Designing a minibinder for the hydrogenase-2 assembly chaperone of Providencia

The binder covers a patch of the chaperone made of one helix face and the strands and loops beside it, where hydrophobic side chains lie among charged ones. Every statement about binding rests on evaluating the interfaces of predicted structures, so both structures and outcomes are computed, not measured.

Target sequence: MSDDIKGYEANPRPLVEAAFQRVVEQSMHDLSFLHPTMPVYASDFVLFEHQWVGVVITPWMLSAVILPGPEQYWQRRSVGDKLGLILPYGEMTYTVGELEGLTQYLACSLMSPLDKGLSIEQGIHLVDDCRRILLSLPVSDPNIPQSPARRALFARHLKGA

Starting binder, 63 residues: SSDSSFESILSILLKLAKNNPLFKENREEIIDELVEILSRYSDESPEEIKEIVEEVKDIIEES

Backbone model:
């Protein structure tokens, strides 16, 4: 049997929040670069190409997070390995991470360190808005038909990842 | 909130939108959606927000 990482059958959002909250409690406190009031907060995770995709904010960063989905298996990688998405522009690099209470995940930093001028409300909205934009553009009106071929192009994902 | 926070938020959201592989073909729709979202982070009118988005977009596209 493979030693591969089996994906999550249910939405992993609570597990992500708990894992990053543990980091806050164990190691990421009383540092000058930390946002003084920002909590750990994750968006809902949504399945995309059989993977859970969400966004998380912590006192030190805002990050997109990808976790293995139902019936998906990931080959274990070295923590810190970088993976590029196969996109026309090639502008987003994901890093392999691992935390207690989670499988390995892919993370793409969106803001690090956090802007200390962000209010808590702004940070929470930003998490949800980033997840929306990451997966939902340009399909903003469900009543306007979209070409199936164009949706298939957006649905393209990493090969051999 | 400060204007510097708005600019940081704009920068992130524009970066994510530009990484959408259909961005080039759907610029107007994506910009309209960005303006709608950005109103959550600013007291400025939608017209003023749109002007800011167009200015930043032009600068980014020139580099």

The binder meets the target mainly through two helices. Its first helix lies against target residues including Leu110, Met111, Leu118 and Leu126, while its second runs past the target's His125, Asp129 and Ile133. Each candidate is made from the running best and compared with it, beginning with the starting design. Edited residues always belong to the binder.

Candidate 1 combines Leu13Ala and Lys18His in the first helix. Leu13 rests against the target's Leu126 and Cys130, while Lys18 only grazes its Tyr89. Predicted binding is greatly reduced, and the complex cannot be modelled reliably. Shrinking leucine to alanine probably removes useful hydrophobic packing, although the effects of the two edits cannot be separated.

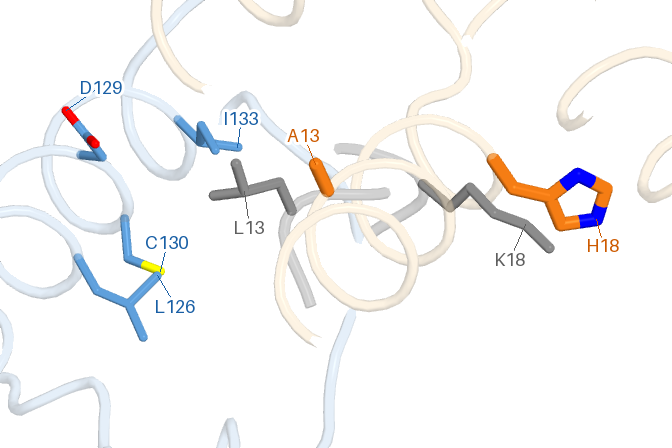
Leu13Ala and Lys18His near target Leu126, Asp129, Cys130 and Ile133, with old side chains in gray, new ones in orange and target residues in blue. The close-ups each come from a single predicted structure, whose polar contacts are dashed; some don't hold up in repeat predictions, and the text doesn't count them.

Candidate 2 makes Lys24Tyr and Leu34Met in the second helix. Lys24 brushes the target's Tyr89, and Leu34 sits against its Ile133. The pair is expected to reduce affinity. No dependable binding position emerges, so neither the bulky tyrosine nor the more flexible methionine can be singled out.

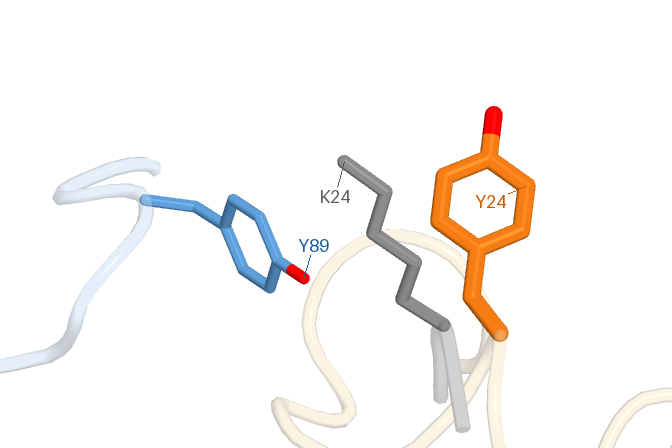
Lys24Tyr beside target Tyr89, with the variant laid onto the earlier design's pose.

Candidate 3 carries Asn20Phe, in the loop between the binder's helices, where asparagine makes faint contact with target Tyr89 and Leu137. Predicted binding is reduced. The new ring meets target Pro88, Tyr89, Leu137 and Val139, and the residue's backbone hydrogen-bonds to that of Tyr89. The binder also shifts: its Leu16 gains target Tyr89 but loses Leu110, its Leu13 loses Cys130, and its Leu22 loses Arg150. These mixed changes give no clear explanation.

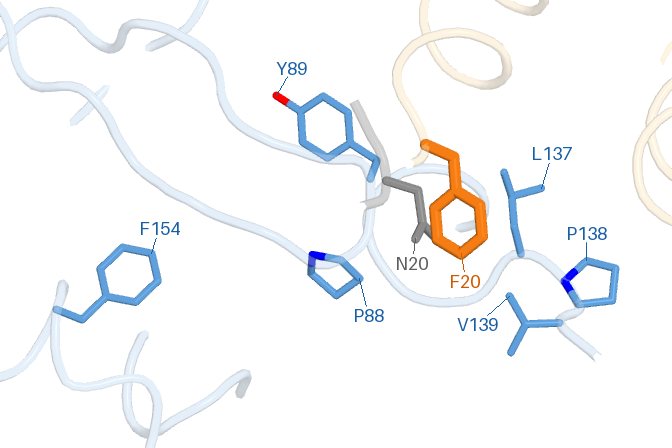
Asn20Phe among target Pro88, Tyr89, Leu137, Pro138, Val139 and Phe154.

Candidate 4 pairs Ile9Leu with Glu25Gln. Ile9, in the first helix, lies against target Leu118 and Leu126, and Glu25, in the second, forms a salt bridge with target Arg150. Together they are expected to reduce affinity, and the binder's placement becomes uncertain. Either the altered side-chain branching or the lost charge could be responsible.

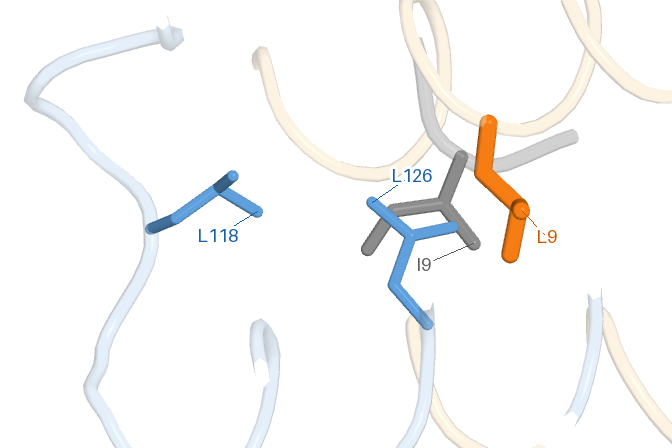
Ile9Leu next to target Leu118 and Leu126.

Candidate 5 is Tyr41Phe, in the second helix. The tyrosine lies along target Gln122, His125 and Leu126, with hydrogen bonds to Asp129 and to the backbone of His125 and Leu126. Predicted binding is reduced, with no trustworthy model of the complex. Phenylalanine lacks only the hydroxyl, which suggests that this group's hydrogen bonding matters.

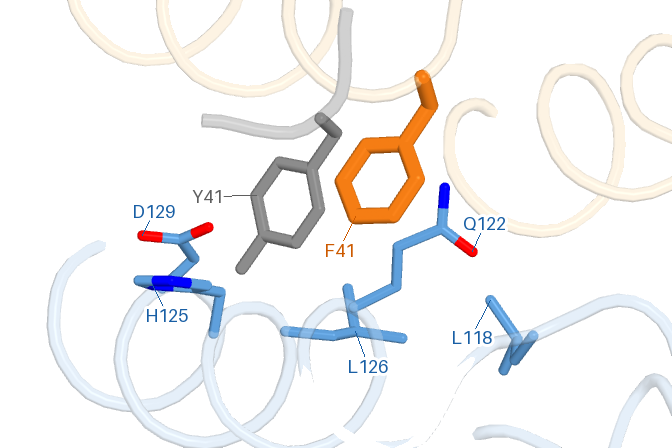
Tyr41Phe with target Leu118, Gln122, His125, Leu126 and Asp129.

Candidate 6 makes Arg40His. This second-helix arginine touches target His125 and forms a salt bridge with Asp129, but also lies near the like-charged Arg132. Predicted binding is essentially unchanged. Histidine hydrogen-bonds to Asp129, while binder Leu22 loses contact with target Arg150. Relief from repulsion may offset the lost salt bridge. The edit is not kept.

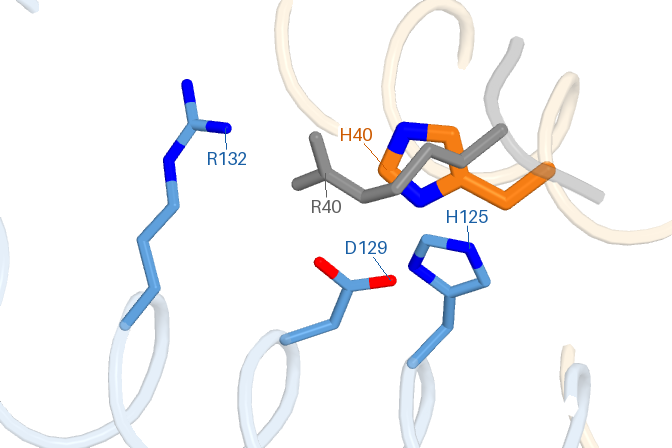
Arg40His facing target His125, Asp129 and Arg132.

Candidate 7, Tyr41Met, replaces the tyrosine that packs along the target helix and hydrogen-bonds to Asp129. This is expected to reduce affinity sharply, and no reliable arrangement is found. Methionine lacks both ring and hydroxyl, so its larger penalty relative to phenylalanine suggests that each contributes.

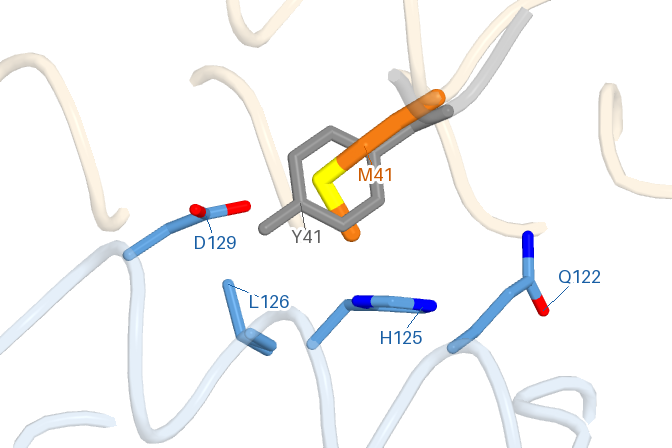
Tyr41Met with target Gln122, His125, Leu126 and Asp129.

Candidate 8 introduces Leu16His in the first helix, where leucine nestles against target Leu110 and Cys130. The result is a steep reduction in predicted binding, without a dependable model of the complex. A flat, polar ring probably suits neither the shape nor the chemistry of this hydrophobic site.

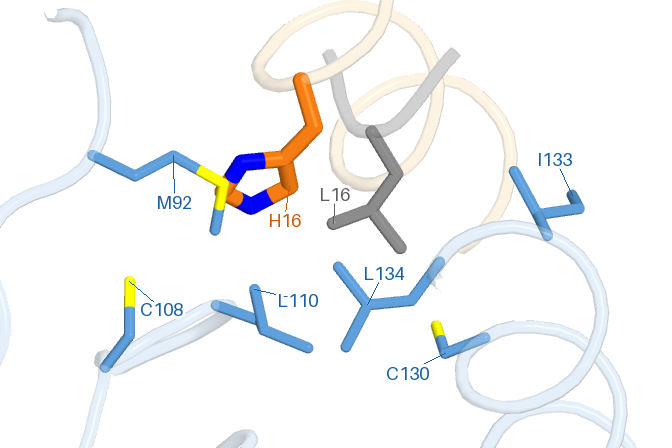
Leu16His, laid onto the earlier design's pose, among target Met92, Cys108, Leu110, Cys130, Ile133 and Leu134.

Candidate 9 is Ala17Phe, at a first-helix position that scarcely reaches target Ile133. Predicted binding is greatly improved, and this becomes the running best. The ring now rests on Ile133, plausibly covering hydrophobic surface that alanine leaves open. The binder shifts, bringing its Ser5, Ser8 and Leu16 against target Leu118, Asp115 and Tyr89, respectively. It gives up the same contacts with target Leu110, Cys130 and Arg150 as candidate 3, so those losses need not be costly in themselves.

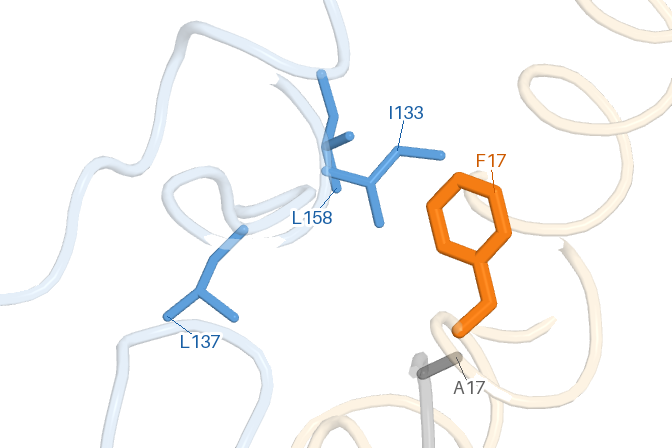
Ala17Phe near target Ile133, Leu137 and Leu158.

Candidate 10 combines Glu29Asp and Glu36Lys in the second helix. Glu29 skims target Pro138, Ser140 and Lys159, and Glu36 has no consistent partner. Expected affinity stays about level. Asp29 only brushes target Val139 and Ser140, and Lys36 remains unengaged, probably leaving both too peripheral to matter. Neither edit is kept.

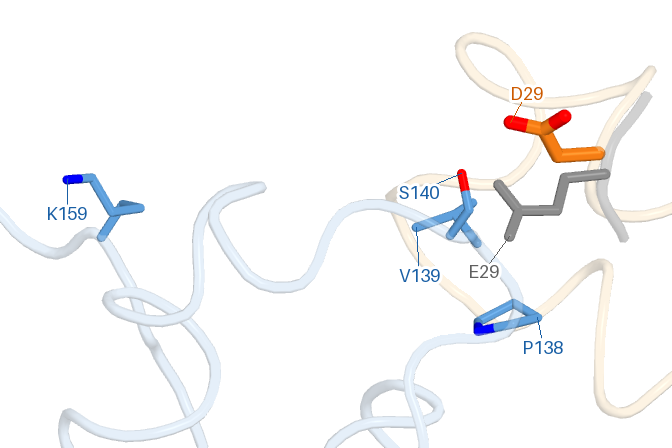
Glu29Asp beside target Pro138, Val139, Ser140 and Lys159.

Candidate 11 makes Asn19Ser at the end of the first helix. In the running best, the asparagine hydrogen-bonds to the backbone of target Tyr89 and Glu91 and lies against Met92. Predicted binding is strongly reduced. Serine touches Tyr89 without making those bonds, the binder shifts, and its Asn20 loses a backbone hydrogen bond to Tyr89. Serine is probably too short to replace the amide.

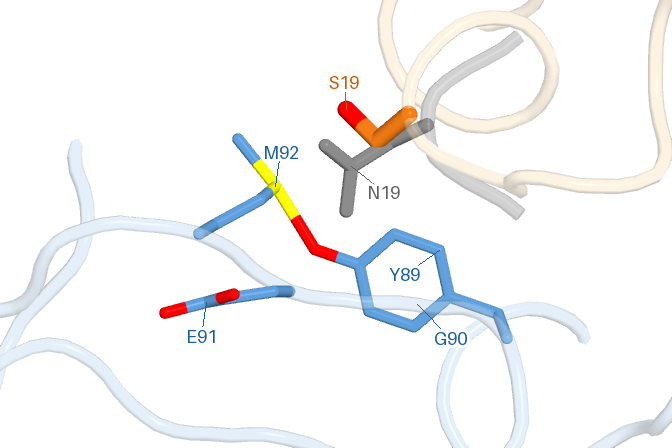
Asn19Ser alongside target Tyr89, Gly90, Glu91 and Met92.

Candidate 12 carries Leu16Tyr, at a leucine now bordered by target Tyr89, Cys130 and Ile133. The edit is expected to reduce affinity severely, and the binder cannot be placed with confidence. Like histidine, tyrosine brings a rigid ring with a polar group into a site that seems fitted to leucine.

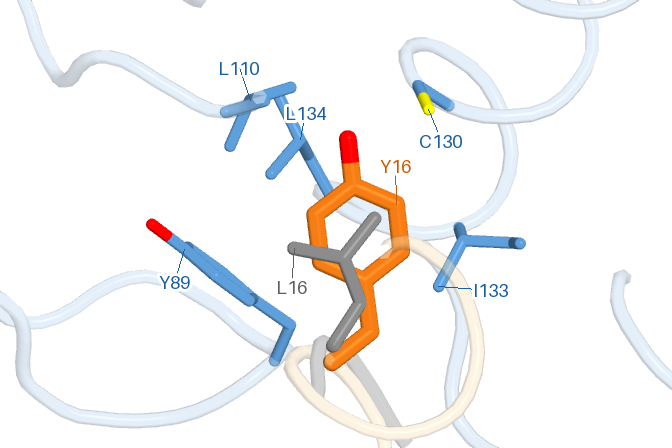
Leu16Tyr, laid onto the earlier design's pose, with target Tyr89, Leu110, Cys130, Ile133 and Leu134.

Candidate 13 is Ser5Ala, early in the first helix, where serine lies against target Gly117 and Leu118. Predicted binding is improved, making this the running best. Alanine keeps both contacts, and binder Asn20 gains one with target Pro138. A methyl group likely suits the nonpolar neighbor better than a hydroxyl does, and alanine also favors helix formation.

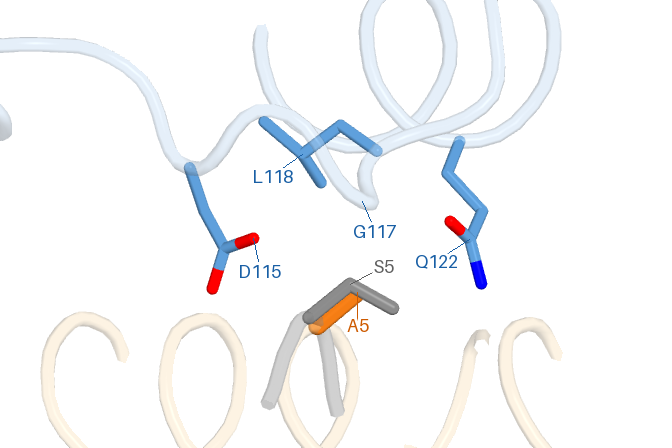
Ser5Ala near target Asp115, Gly117, Leu118 and Gln122.

Candidate 14 joins Lys15Arg in the first helix with Ile30Glu in the second. Lys15 has no lasting target contact, whereas Ile30 rests on target Pro138. There is little change in predicted binding. Arg15 grazes target Met92, Ser109 and Leu110, Glu30 only just reaches Pro138, and binder Asn20 loses that proline. Contact with Pro138 therefore looks dispensable. The pair is not carried forward.

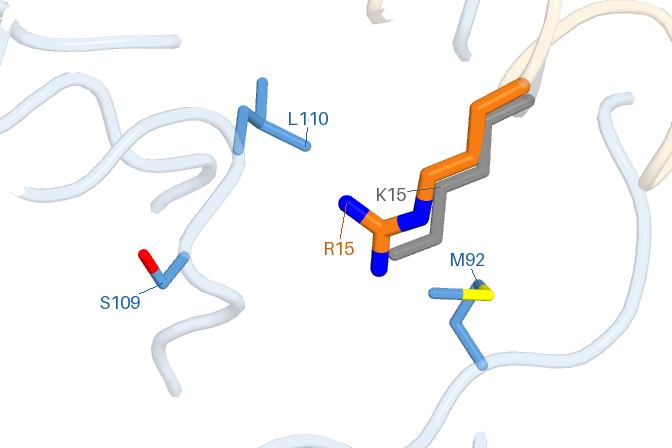
Lys15Arg near target Met92, Ser109 and Leu110.

Candidate 15 makes Ile12Val, at a first-helix residue lying against target Leu110 and Met111. Predicted binding is about the same. Valine retains both partners, although binder Asn20 again loses target Pro138. The smaller branched side chain apparently suffices, but the running best keeps isoleucine.

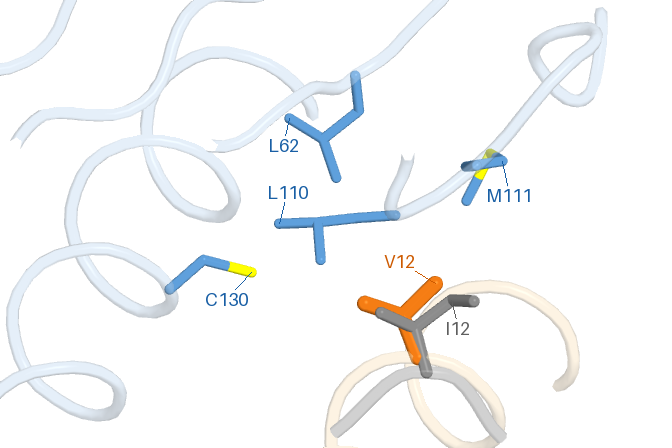
Ile12Val with target Leu62, Leu110, Met111 and Cys130.

Candidate 16 applies Asn19Ser to the design containing Ala5, where Asn19 still touches target Met92 and bonds to the backbone of Tyr89 and Glu91. A large reduction in affinity is expected. Serine contacts only target Gly90, and binder Asn20 loses Pro138. Seeing the penalty in both backgrounds strengthens the case for the amide's hydrogen bonds.

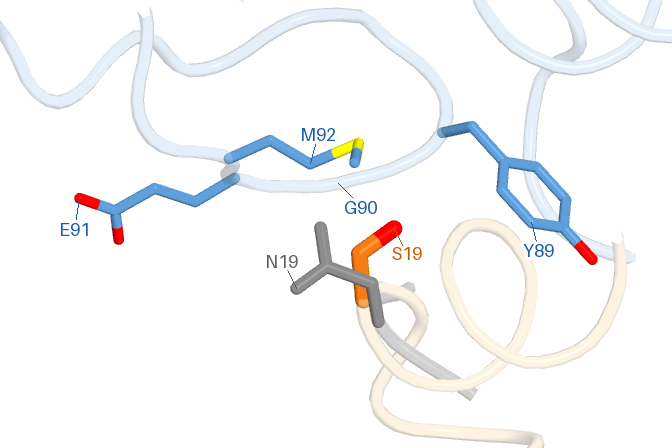
Asn19Ser with target Tyr89, Gly90, Glu91 and Met92.

Candidate 17, Leu16Ile, swaps the leucine against target Tyr89, Cys130 and Ile133 for its isomer. Predicted binding is greatly reduced. Isoleucine keeps those neighbors, but binder Ala5 loses target Gly117, binder Leu13 loses Leu126, and binder Asn19 loses its hydrogen bond to Tyr89. Branching nearer the backbone may disturb how the whole helix sits. Alongside the histidine and tyrosine results, this suggests that the site requires leucine's shape as well as its hydrophobicity.

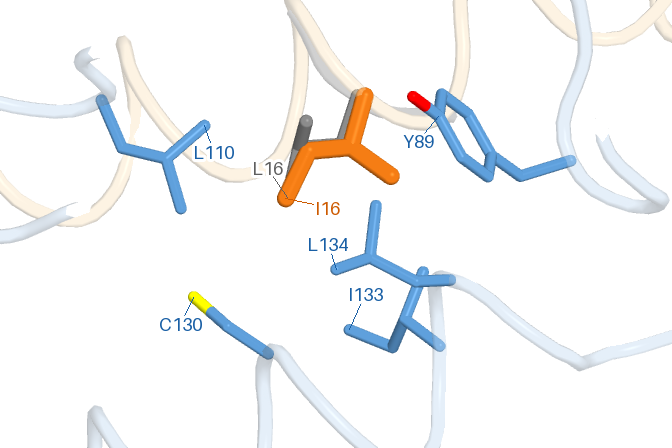
Leu16Ile among target Tyr89, Leu110, Cys130, Ile133 and Leu134.

Candidate 18 combines Glu29Val and Ile30Tyr in the second helix. Glu29 lightly touches target Val139, and Ile30 rests on Pro138. The pair is expected to enhance affinity and gives a new running best. Both new side chains settle against Val139, while binder Asn20 loses Pro138. Better hydrophobic coverage of the valine is a plausible cause, though neither edit can be credited alone.

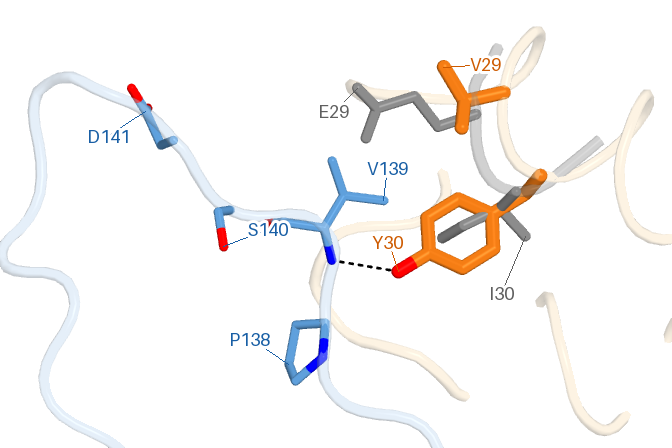
Glu29Val and Ile30Tyr beside target Pro138, Val139, Ser140 and Asp141.

Candidate 18 is the best design overall, carrying Ser5Ala, Ala17Phe, Glu29Val and Ile30Tyr. Its predicted binding is greatly improved over the start, and its interface is modelled with confidence.

Final binder: SSDSAFESILSILLKLFKNNPLFKENREVYIDELVEILSRYSDESPEEIKEIVEEVKDIIEES

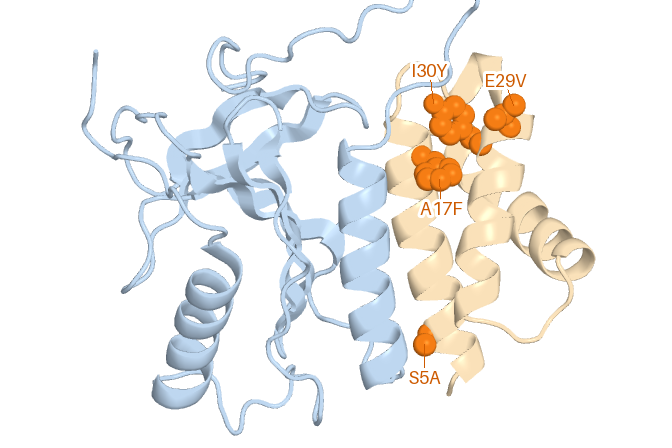
The whole final complex, with the target in pale blue, the binder in pale orange and side chains that differ from the start as orange spheres.

For this target, the predictions favor a hydrophobic face on the binder's first helix: alanine at 5 beside target Leu118, isoleucine or valine at 12 against Leu110 and Met111, leucine at 16 among Tyr89, Cys130 and Ile133, and phenylalanine at 17 over Ile133. Binder Ile9 and Leu13, which cover target Leu126, seem worth keeping, though each is edited only as part of a pair. On the second helix, Val29 and Tyr30 together suit the target's Val139.

The predictions also favor two polar anchors on the binder, Asn19 bonding to the backbone of target Tyr89 and Glu91, and Tyr41 offering its ring to the target helix and its hydroxyl to Asp129. Binder position 40 accepts arginine or histidine. The changes to avoid are polar rings or isoleucine at 16, a shorter side chain at 19, phenylalanine at 20, and loss of the hydroxyl or ring at 41.